# Mutating an antibody interface against Pcc1

The antibody in this study covers a surface of Pcc1, a protein annotated as a transcription factor in *Ascoidea rubescens*, where a β-strand near the N-terminus lies beside the C-terminal helix. The strand offers backbone hydrogen-bonding groups, the helix mixes nonpolar and charged side chains, and the chain ends in an acidic tail.

Target sequence: MSFTSSLTLNIPFQLQNQASIALKTLSVDPILRPDDAKVSYLISYISNCHYLHIDLYAISDRVLRVLANNIIASLKTIVECFDEF

Starting antibody Fv: VH: DVQLQESGPSLVKPSQTLSLTCSVTGDSITNNFWSWIRKFPGNRLEYMGYVLLEGLGYYNPSLKSRISITRDTSKNQYYLDLNSVTTEDTATYYCANSFLLYWGQGTLVTVSA VL: DIVLTQSPATLSVTPGNSVSLSCRASQSIGRRLHWYQQKSHESPRLLIKYASNLESGIPSRFSGSGSGTDFTLSINSVETEDFGMYFCQQNYLFLFTFGGGTKLEIK

Computed backbone of the complex, before any changes:
Amino acid sequence: MSFTSSLTLNIPFQLQNQASIALKTLSVDPILRPDDAKVSYLISYISNCHYLHIDLYAISDRVLRVLANNIIASLKTIVECFDEF
Amino acid sequence: DVQLQESGPSLVKPSQTLSLTCSVTGDSITNNFWSWIRKFPGNRLEYMGYVLLEGLGYYNPSLKSRISITRDTSKNQYYLDLNSVTTEDTATYYCANSFLLYWGQGTLVTVSA
Amino acid sequence: DIVLTQSPATLSVTPGNSVSLSCRASQSIGRRLHWYQQKSHESPRLLIKYASNLESGIPSRFSGSGSGTDFTLSINSVETEDFGMYFCQQNYLFLFTFGGGTKLEIK
Repeated sequence: MSFTSSLTLNIPFQLQNQASIALKTLSVDPILRPDDAKVSYLISYISNCHYLHIDLYAISDRVLRVLANNIIASLKTIVECFDEF
Repeated sequence: DVQLQESGPSLVKPSQTLSLTCSVTGDSITNNFWSWIRKFPGNRLEYMGYVLLEGLGYYNPSLKSRISITRDTSKNQYYLDLNSVTTEDTATYYCANSFLLYWGQGTLVTVSA
Repeated sequence: DIVLTQSPATLSVTPGNSVSLSCRASQSIGRRLHWYQQKSHESPRLLIKYASNLESGIPSRFSGSGSGTDFTLSINSVETEDFGMYFCQQNYLFLFTFGGGTKLEIK
């Protein structure tokens, strides 16, 4: 299977545990059609900021757009939970 | 090093479309999202919007029906189109990366008859 | 929309003195408030991210504080190179807005 569409998201967090919680929360939802898309996650520390790196791959731009939109929606919810504190 | 460079016309007539190009080196435009910002006379900054994918991004509501931000990954460029300009769109236009760490040098666009 | 209100609009200071610049958000944005400096004929430069995290290469005389709705940028012992415009910016929930700016000028 060839993934012809890709996107990388680099999401900054002030604290490492925030990035870790975000990674764990996003990872709970399995890819519905693993032949159609793939997501991978990595956390790094760059310029005094913790980043969650999210690599998205898909068989088409349409599939990639749906995947990215779902991840962004989840990130908005996760960020809202952190910012209540 | 990441570098961004704006290019396009410096003078646009009212009712026309303002079209600008941002050329990116040192990073891929497939990484994160890419922004357009403008600075009006009087030093006010306005965040115009960003593109993540074709059909996925954000446009400032004040511009929503007039603005389009698109990209060409093969050229590592992204674009601003602002329709139906008026003299109130006269500003210095900047492209910038997703968290506004790297900015272009800016290009002044004057809208006048 | 989240509105950022900066005050004062203009701040006159003698080099060597310290100053504080205010940014107030119309609703809580946690710590997702960032500070930029813009000198004449230059592009904006990021100083502080996430309210208090000093960007690499920025002098330690700059510091930030606050969370929720009230944020402060402090410059300890202002130098002549510090004069210019200062903007706060928020990116809460991928919505980006700038404050109106504070002009720091020589007294």

All structures and outcomes here come from computation, and none from an assay. Heavy- and light-chain residues carry the prefixes H: and L:, while target residues have none. Numbering runs sequentially along each chain. Each mutant is built on and compared with the template, the best design up to that point.

## The helix and the strand edge

H:L53E + L:L93Q is predicted to bind worse, and the template stays. H:L53, in CDR-H2, rests against L7, L64 and R65, while L:L93, in CDR-L3, lies along K76 and E80. The mutant cannot be placed reliably on the target. Losing nonpolar packing at either end of the helix could be responsible, but the two effects cannot be separated.

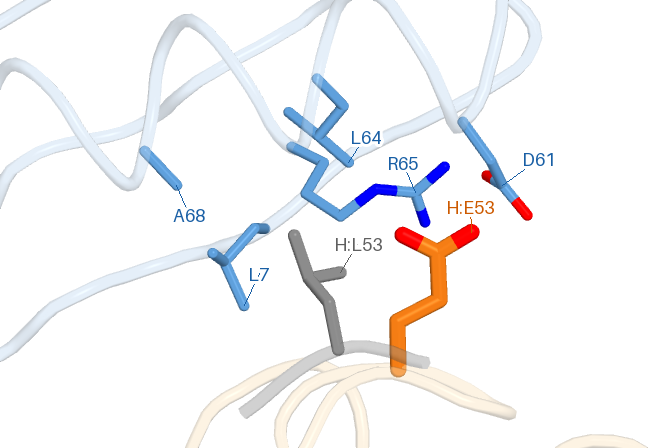
H:L53E overlaid on the template's pose near L7, L64 and R65, with the old side chain gray, the new one orange and target residues blue. The close-ups each come from a single predicted structure, whose polar contacts are dashed; a bond that most other predictions lack is treated as absent in the text.

With H:T30K + L:I29R, predicted affinity rises, and this mutant becomes the template. H:K30, in CDR-H1, keeps threonine's backbone hydrogen bond to T8. L:R29, in CDR-L1, only grazes D83, as isoleucine did. Nearby, L:Y92 trades D83 for a hydrogen bond to E80 and L:L93 reaches L75, although L:R31 loses its bond to Q14. Added positive charge may suit the acidic tail, but neither new side chain makes a contact that explains the gain.

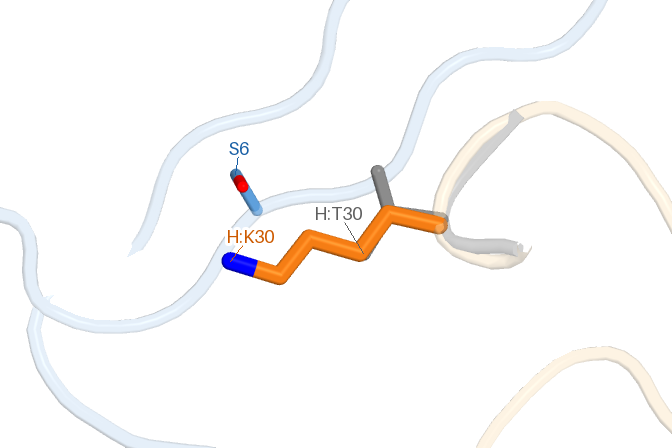
H:T30K beside target residue S6.

H:E54G + L:N53T is strongly disfavored by the calculation and is dropped. In the template, the backbone of H:E54 hydrogen-bonds to R65, and L:N53, in CDR-L2, just brushes Q14. No dependable pose emerges for the mutant. Glycine still has a backbone to offer, so any harm it does might come from a looser CDR-H2 or the missing negative charge.

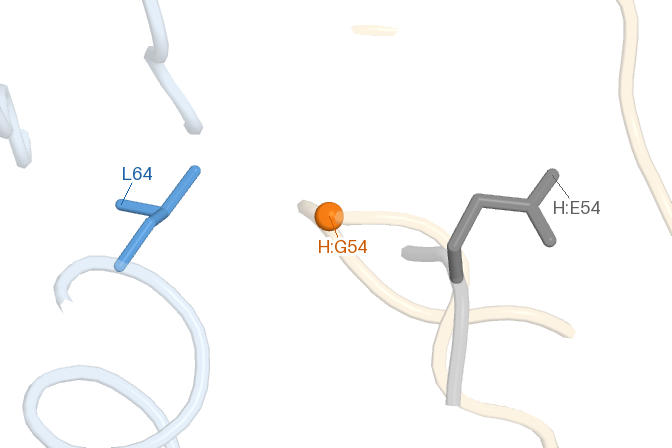
H:E54G overlaid on the template's pose near L64.

## Contacts around the rim

Predicted affinity falls sharply for L:R31H + L:Y92N, leaving the template unchanged. L:R31 has only a glancing contact with Q14, whereas L:Y92 lies against E80 and hydrogen-bonds to it. The mutant's position is uncertain. Asparagine lacks the ring's reach and surface, and histidine gives up most of the positive charge near the acidic tail; either could matter.

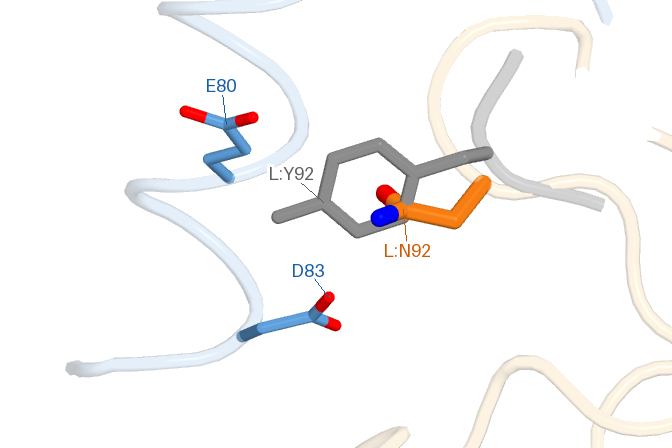
L:Y92N overlaid on the template's pose near E80 and D83.

H:K30W + H:L56W + H:F99Y is computed to be highly unfavorable and is discarded. Before mutation, H:K30 pairs with the T8 backbone, H:L56 fits against A68 and N69, and H:F99, in CDR-H3, covers P12. All the replacements are larger, and the complex no longer has a well-defined arrangement. Crowding by tryptophan, perhaps against the helix, is a plausible cause.

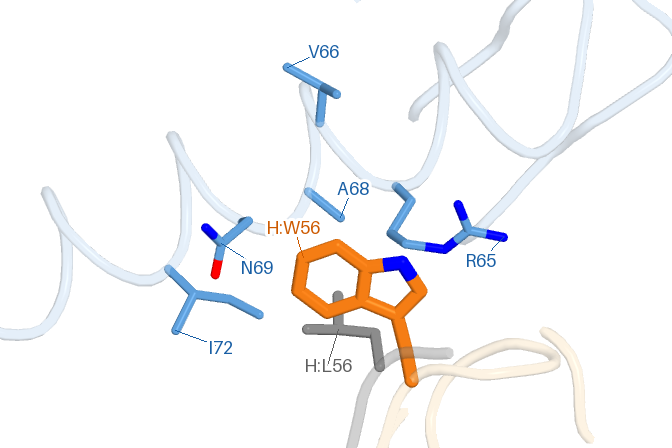
H:L56W overlaid on the template's pose near R65, A68, N69 and I72.

H:N31R + H:F99Y + L:A51V is predicted to be neutral, so it is not adopted. H:R31 still lies against T8 but loses asparagine's hydrogen bond to it. H:Y99 keeps the ring on P12 and adds a bond to the N10 backbone, while L:51 stays clear of the target. The lost and gained bonds may offset each other. Tyrosine can be accommodated at H:99 here, which points toward the tryptophans in the previous mutant.

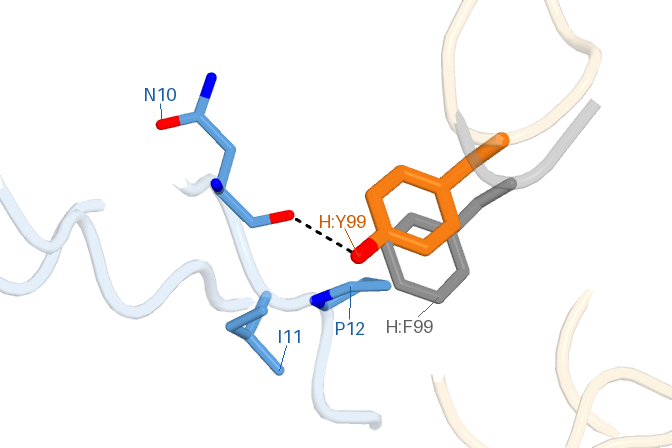
H:F99Y beside N10, I11 and P12.

## CDR-H2 and its light-chain partners

The calculation heavily disfavors H:L52E + H:L56S, and the template keeps both leucines. H:L52 nestles against L7 and L9 on the strand, and H:L56 against A68 and N69 on the helix. The mutant finds no convincing placement. A carboxylate is costly to bury among leucines, and serine offers little packing surface, so the pair probably undermines the nonpolar contact spanning strand and helix.

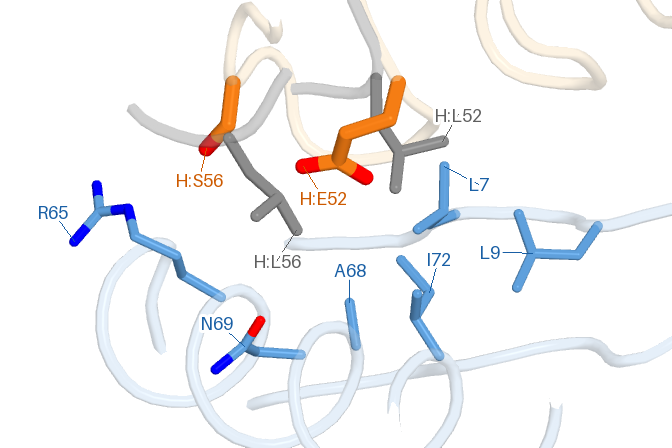
H:L52E + H:L56S overlaid on the template's pose near L7, L9, A68 and N69.

H:Y58D + L:G30K + L:A51V is predicted to be beneficial, and all three mutations enter the template. L:G30 made no lasting contact, but L:K30 lies against D83 and E84. Neither H:58 nor L:51 engages the target steadily before or after, and H:N32 gains a hydrogen bond to N10. A lysine beside the acidic tail is the most direct explanation, though it is not tested alone.

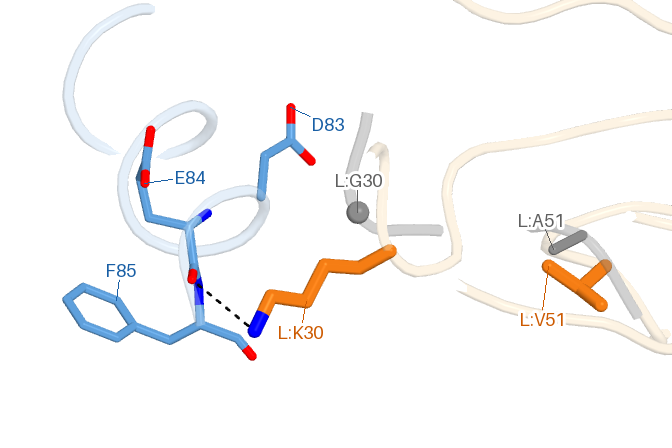
L:G30K + L:A51V with target residues D83, E84 and F85.

H:L52N + L:Y92Q + L:F94I is predicted to bind much worse and is set aside. In this template H:L52 touches L7, L9 and I72, L:F94 of CDR-L3 touches I11 and I72, and L:Y92 has no persistent partner. The mutant's pose is unresolved. A polar amide at H:52 and a smaller side chain at L:94 would thin the hydrophobic cover around I72 from both sides, which may account for the loss.

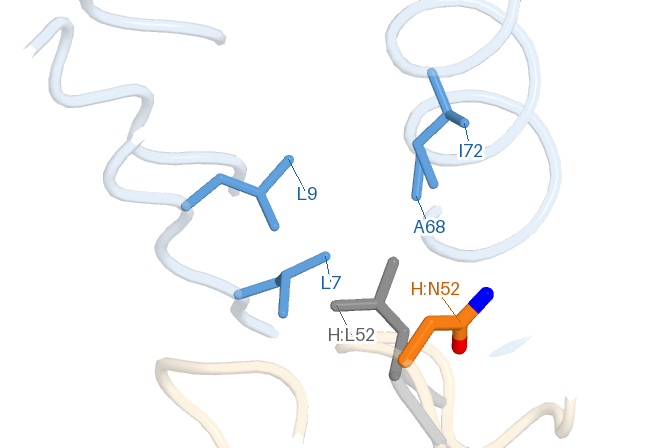
H:L52N overlaid on the template's pose near L7, L9, A68 and I72.

L:N91Q + L:L93S is favored by the calculation and becomes the template. L:91 has no steady target contact in either form. Where L:L93 pressed on L75 and K76, serine only skims K76, V79 and E80. L:F94 now reaches L75, H:D58 forms a salt bridge with K76, and H:N31 bonds to the T8 backbone, while H:N32 loosens from N10 and H:L52 from L9. The smaller side chain may let its neighbors settle against the helix, something the longer glutamine tried at L:93 might not allow.

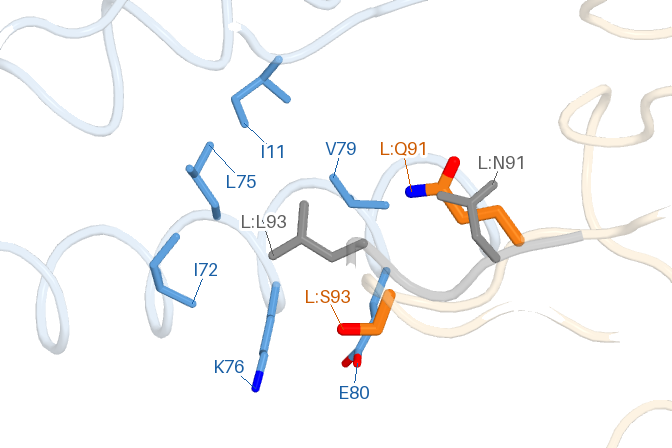
L:N91Q + L:L93S near L75, K76, V79 and E80.

H:L56D + L:K49W is computed to be very unfavorable, and neither mutation is kept. H:L56 spans R65, A68 and N69, and the framework residue L:K49 hydrogen-bonds to the S47 backbone. No trustworthy pose is obtained. Aspartate might seem a match for R65, but it sacrifices leucine's packing surface, while tryptophan puts a bulky ring in place of a flexible hydrogen-bond donor. Either could be the problem.

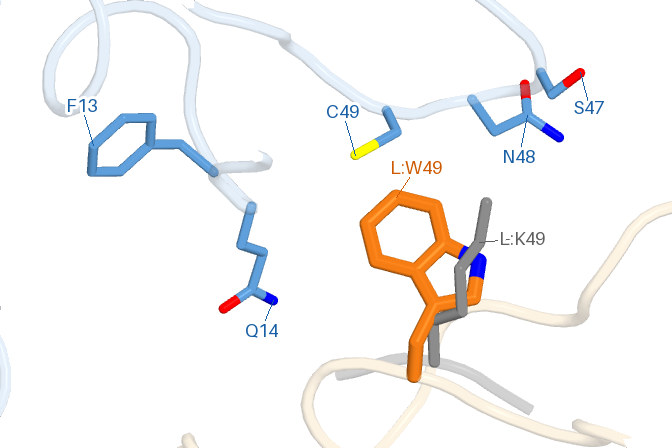
L:K49W beside Q14, S47, N48 and C49.

## The light-chain aromatics

Predicted affinity falls with L:Y50D + L:F94L, so the template stands. L:Y50, in CDR-L2, bonds to the P12 backbone and lies against F13 and Q14; aspartate retains only Q14. Leucine at L:94 keeps I72 and K76 but misses L75. L:K30 gains a backbone bond to D83, and H:L56 slips off R65. Shorter reach at L:94, or a negative charge on the side facing the acidic tail, could explain the decline.

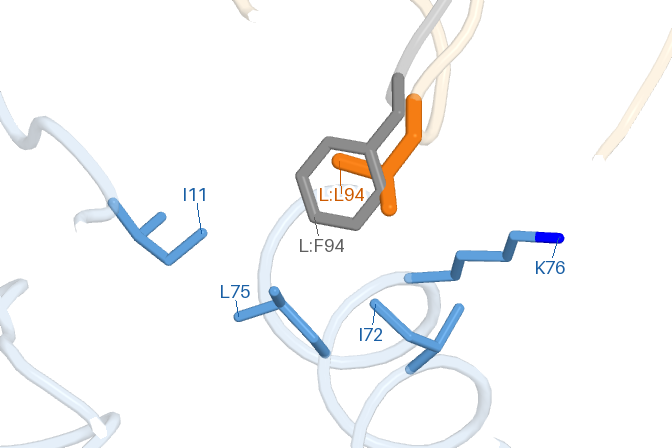
L:F94L beside I11, I72, L75 and K76.

L:Y92F leaves predicted affinity essentially unchanged and is not carried forward. Phenylalanine rests on E80 just as tyrosine does, although L:K30 loses its contacts with F85 and L:R31 leaves Q14. This single mutation indicates that the hydroxyl is dispensable in this template. The ring may matter more, though the amides tried here both came with other mutations.

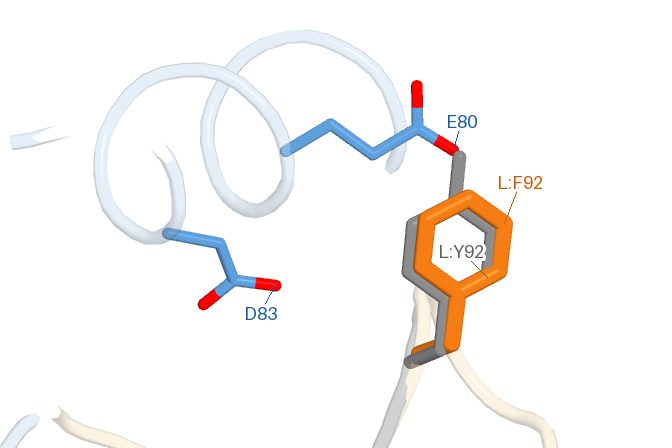
L:Y92F beside E80 and D83.

## CDR-H1 and the strand

H:K30T + L:L95F is predicted to be severely deleterious and is rejected. H:K30 only brushes S6 and L7, but the restored threonine bonds through its backbone to N10, and the antibody shifts on the target. H:N31 and H:N32 lose their bonds to T8, while H:F33 meets P12, H:L52 meets I11 and H:F99 meets F13. CDR-H1 appears to have slid along the strand. L:95 has no steady target contact either way, but since threonine at H:30 allowed the starting pose, an indirect effect of the phenylalanine is possible.

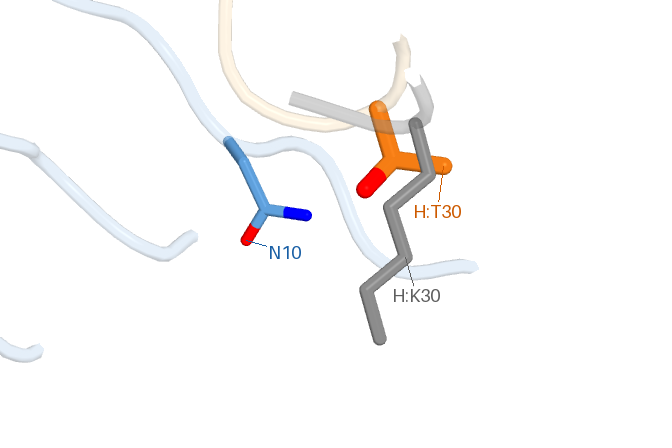
H:K30T near N10, with the template overlaid on the mutant's pose.

## CDR-L2 and the neighboring contacts

For H:N31R + L:K49L + L:Y50R, predicted affinity drops steeply, and the template is retained. H:R31 stays against T8 without asparagine's bond to its backbone. L:L49 cannot bond to S47, and L:R50 touches Q14 but gives up P12 and F13. L:K30 also loses its bond to F85, although H:N32 recovers N10. Because H:N31R appeared in a neutral mutant, the light-chain pair is the likelier cause. Adding an arginine does not guarantee a gain against this target.

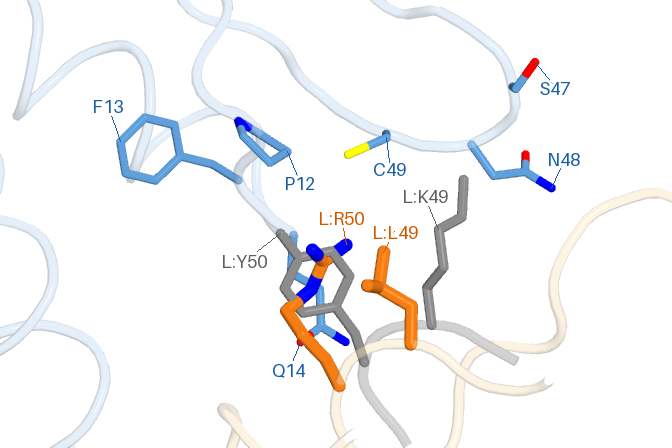
L:K49L + L:Y50R near P12, F13, Q14 and S47.

H:L52P + L:Y50V is predicted to bind far worse and goes no further. Proline at H:52 keeps I72 but loses L7, and valine at L:50 keeps only Q14 of tyrosine's partners. CDR-H1 rearranges its strand contacts, with H:K30 bonding to T8 in place of H:N31, and L:K30 lets go of F85. Proline may both shorten the link from helix to strand and distort CDR-H2, though valine's share is unknown.

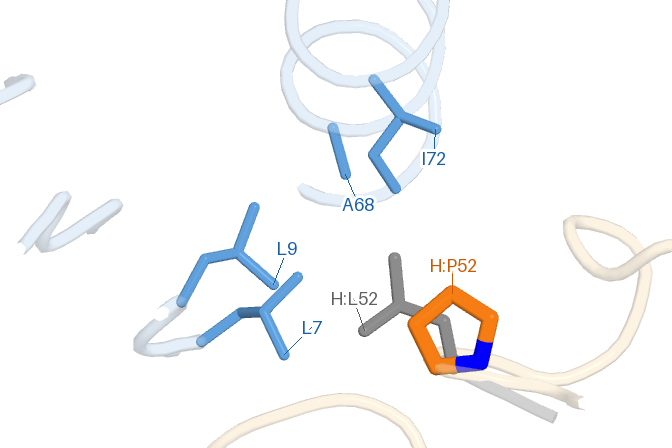
H:L52P beside L7, L9, A68 and I72.

H:F33L + H:L53K + L:F94Y is strongly disfavored by the calculation, and the template remains. H:F33 of CDR-H1 sits on I72, H:L53 on L64 and R65, and L:F94 on I72, L75 and K76. The mutant yields no reliable complex. Each mutation has a plausible cost: less cover for I72, a positive charge beside R65, and a hydroxyl in a largely nonpolar site.

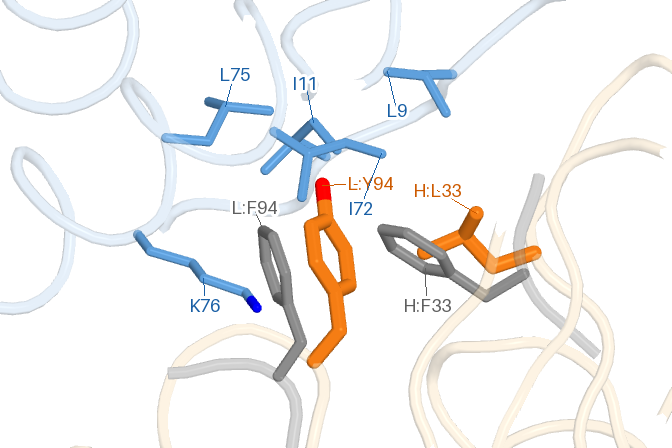
H:F33L + L:F94Y overlaid on the template's pose near I11, I72, L75 and K76.

L:Y50P is computed to be favorable and becomes the template. Proline gives up tyrosine's bond to the P12 backbone and its contact with F13, keeps Q14, and picks up E84. H:F99 now meets F85, H:Y50 bonds to K76 and H:N32 packs against N10, while H:N31 leaves T8 and H:L53 leaves R65. The gain belongs to this mutation alone, perhaps because a compact, rigid residue makes room for the target's tail. Losing tyrosine's contacts therefore cannot by itself explain the earlier L:50 mutants, each of which also changed other positions.

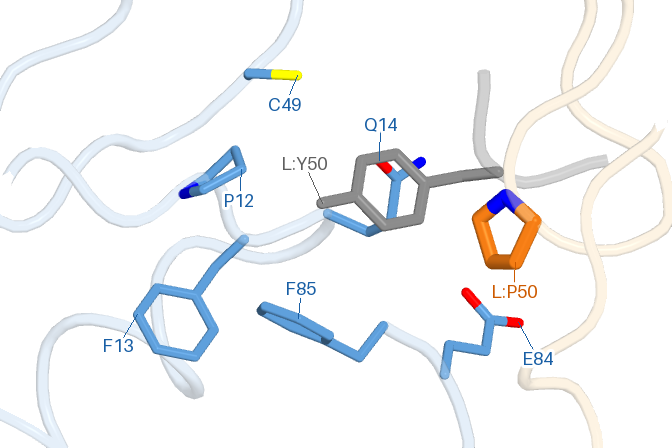
L:Y50P beside P12, Q14, E84 and F85.

## The assembled interface

The L:Y50P mutant is the best design overall, with a confidently modelled interface and predicted binding far better than the start. It carries H:T30K + H:Y58D + L:I29R + L:G30K + L:Y50P + L:A51V + L:N91Q + L:L93S.

Final sequence: VH: DVQLQESGPSLVKPSQTLSLTCSVTGDSIKNNFWSWIRKFPGNRLEYMGYVLLEGLGDYNPSLKSRISITRDTSKNQYYLDLNSVTTEDTATYYCANSFLLYWGQGTLVTVSA VL: DIVLTQSPATLSVTPGNSVSLSCRASQSRKRRLHWYQQKSHESPRLLIKPVSNLESGIPSRFSGSGSGTDFTLSINSVETEDFGMYFCQQQYSFLFTFGGGTKLEIK

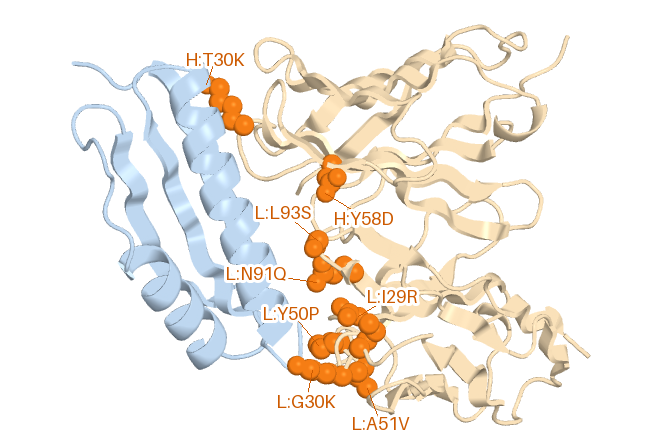
The final complex, with the target pale blue, the antibody pale orange and side chains that differ from the start as orange spheres.

## What Pcc1 wants from a binder

The predictions favor hydrophobic cover over the strand and helix. H:L52 links L7 to I72, H:L53 meets L7 and L64, and H:L56 lies along R65, A68 and N69. Phenylalanine suits L:94, where it reaches I72, L75, K76, V79 and F85, and an aromatic ring at H:99 covers I11, P12 and F85. Backbone hydrogen bonds from H:N32 to T8 and from H:E54 to R65 help position the heavy chain.

Around this core, the predictions favor complementary charge. A basic CDR-L1 faces the acidic end of the target: L:R29 and L:R32 form salt bridges with E80, L:R31 forms one with E84, and L:K30 lies against D83. On the helix, H:D58 pairs with K76. Compact residues are favored at the margins, with proline at L:50 and, alongside L:Q91, serine at L:93. Either tyrosine or phenylalanine serves at L:92.

The calculations argue against charged or polar replacements for the CDR-H2 leucines, tryptophan at H:56, proline at H:52, substitutions at L:F94 or L:K49, and changes that pull CDR-H1 off T8. These warnings all come from combined mutations, so they identify risky changes without fixing the cost of any one.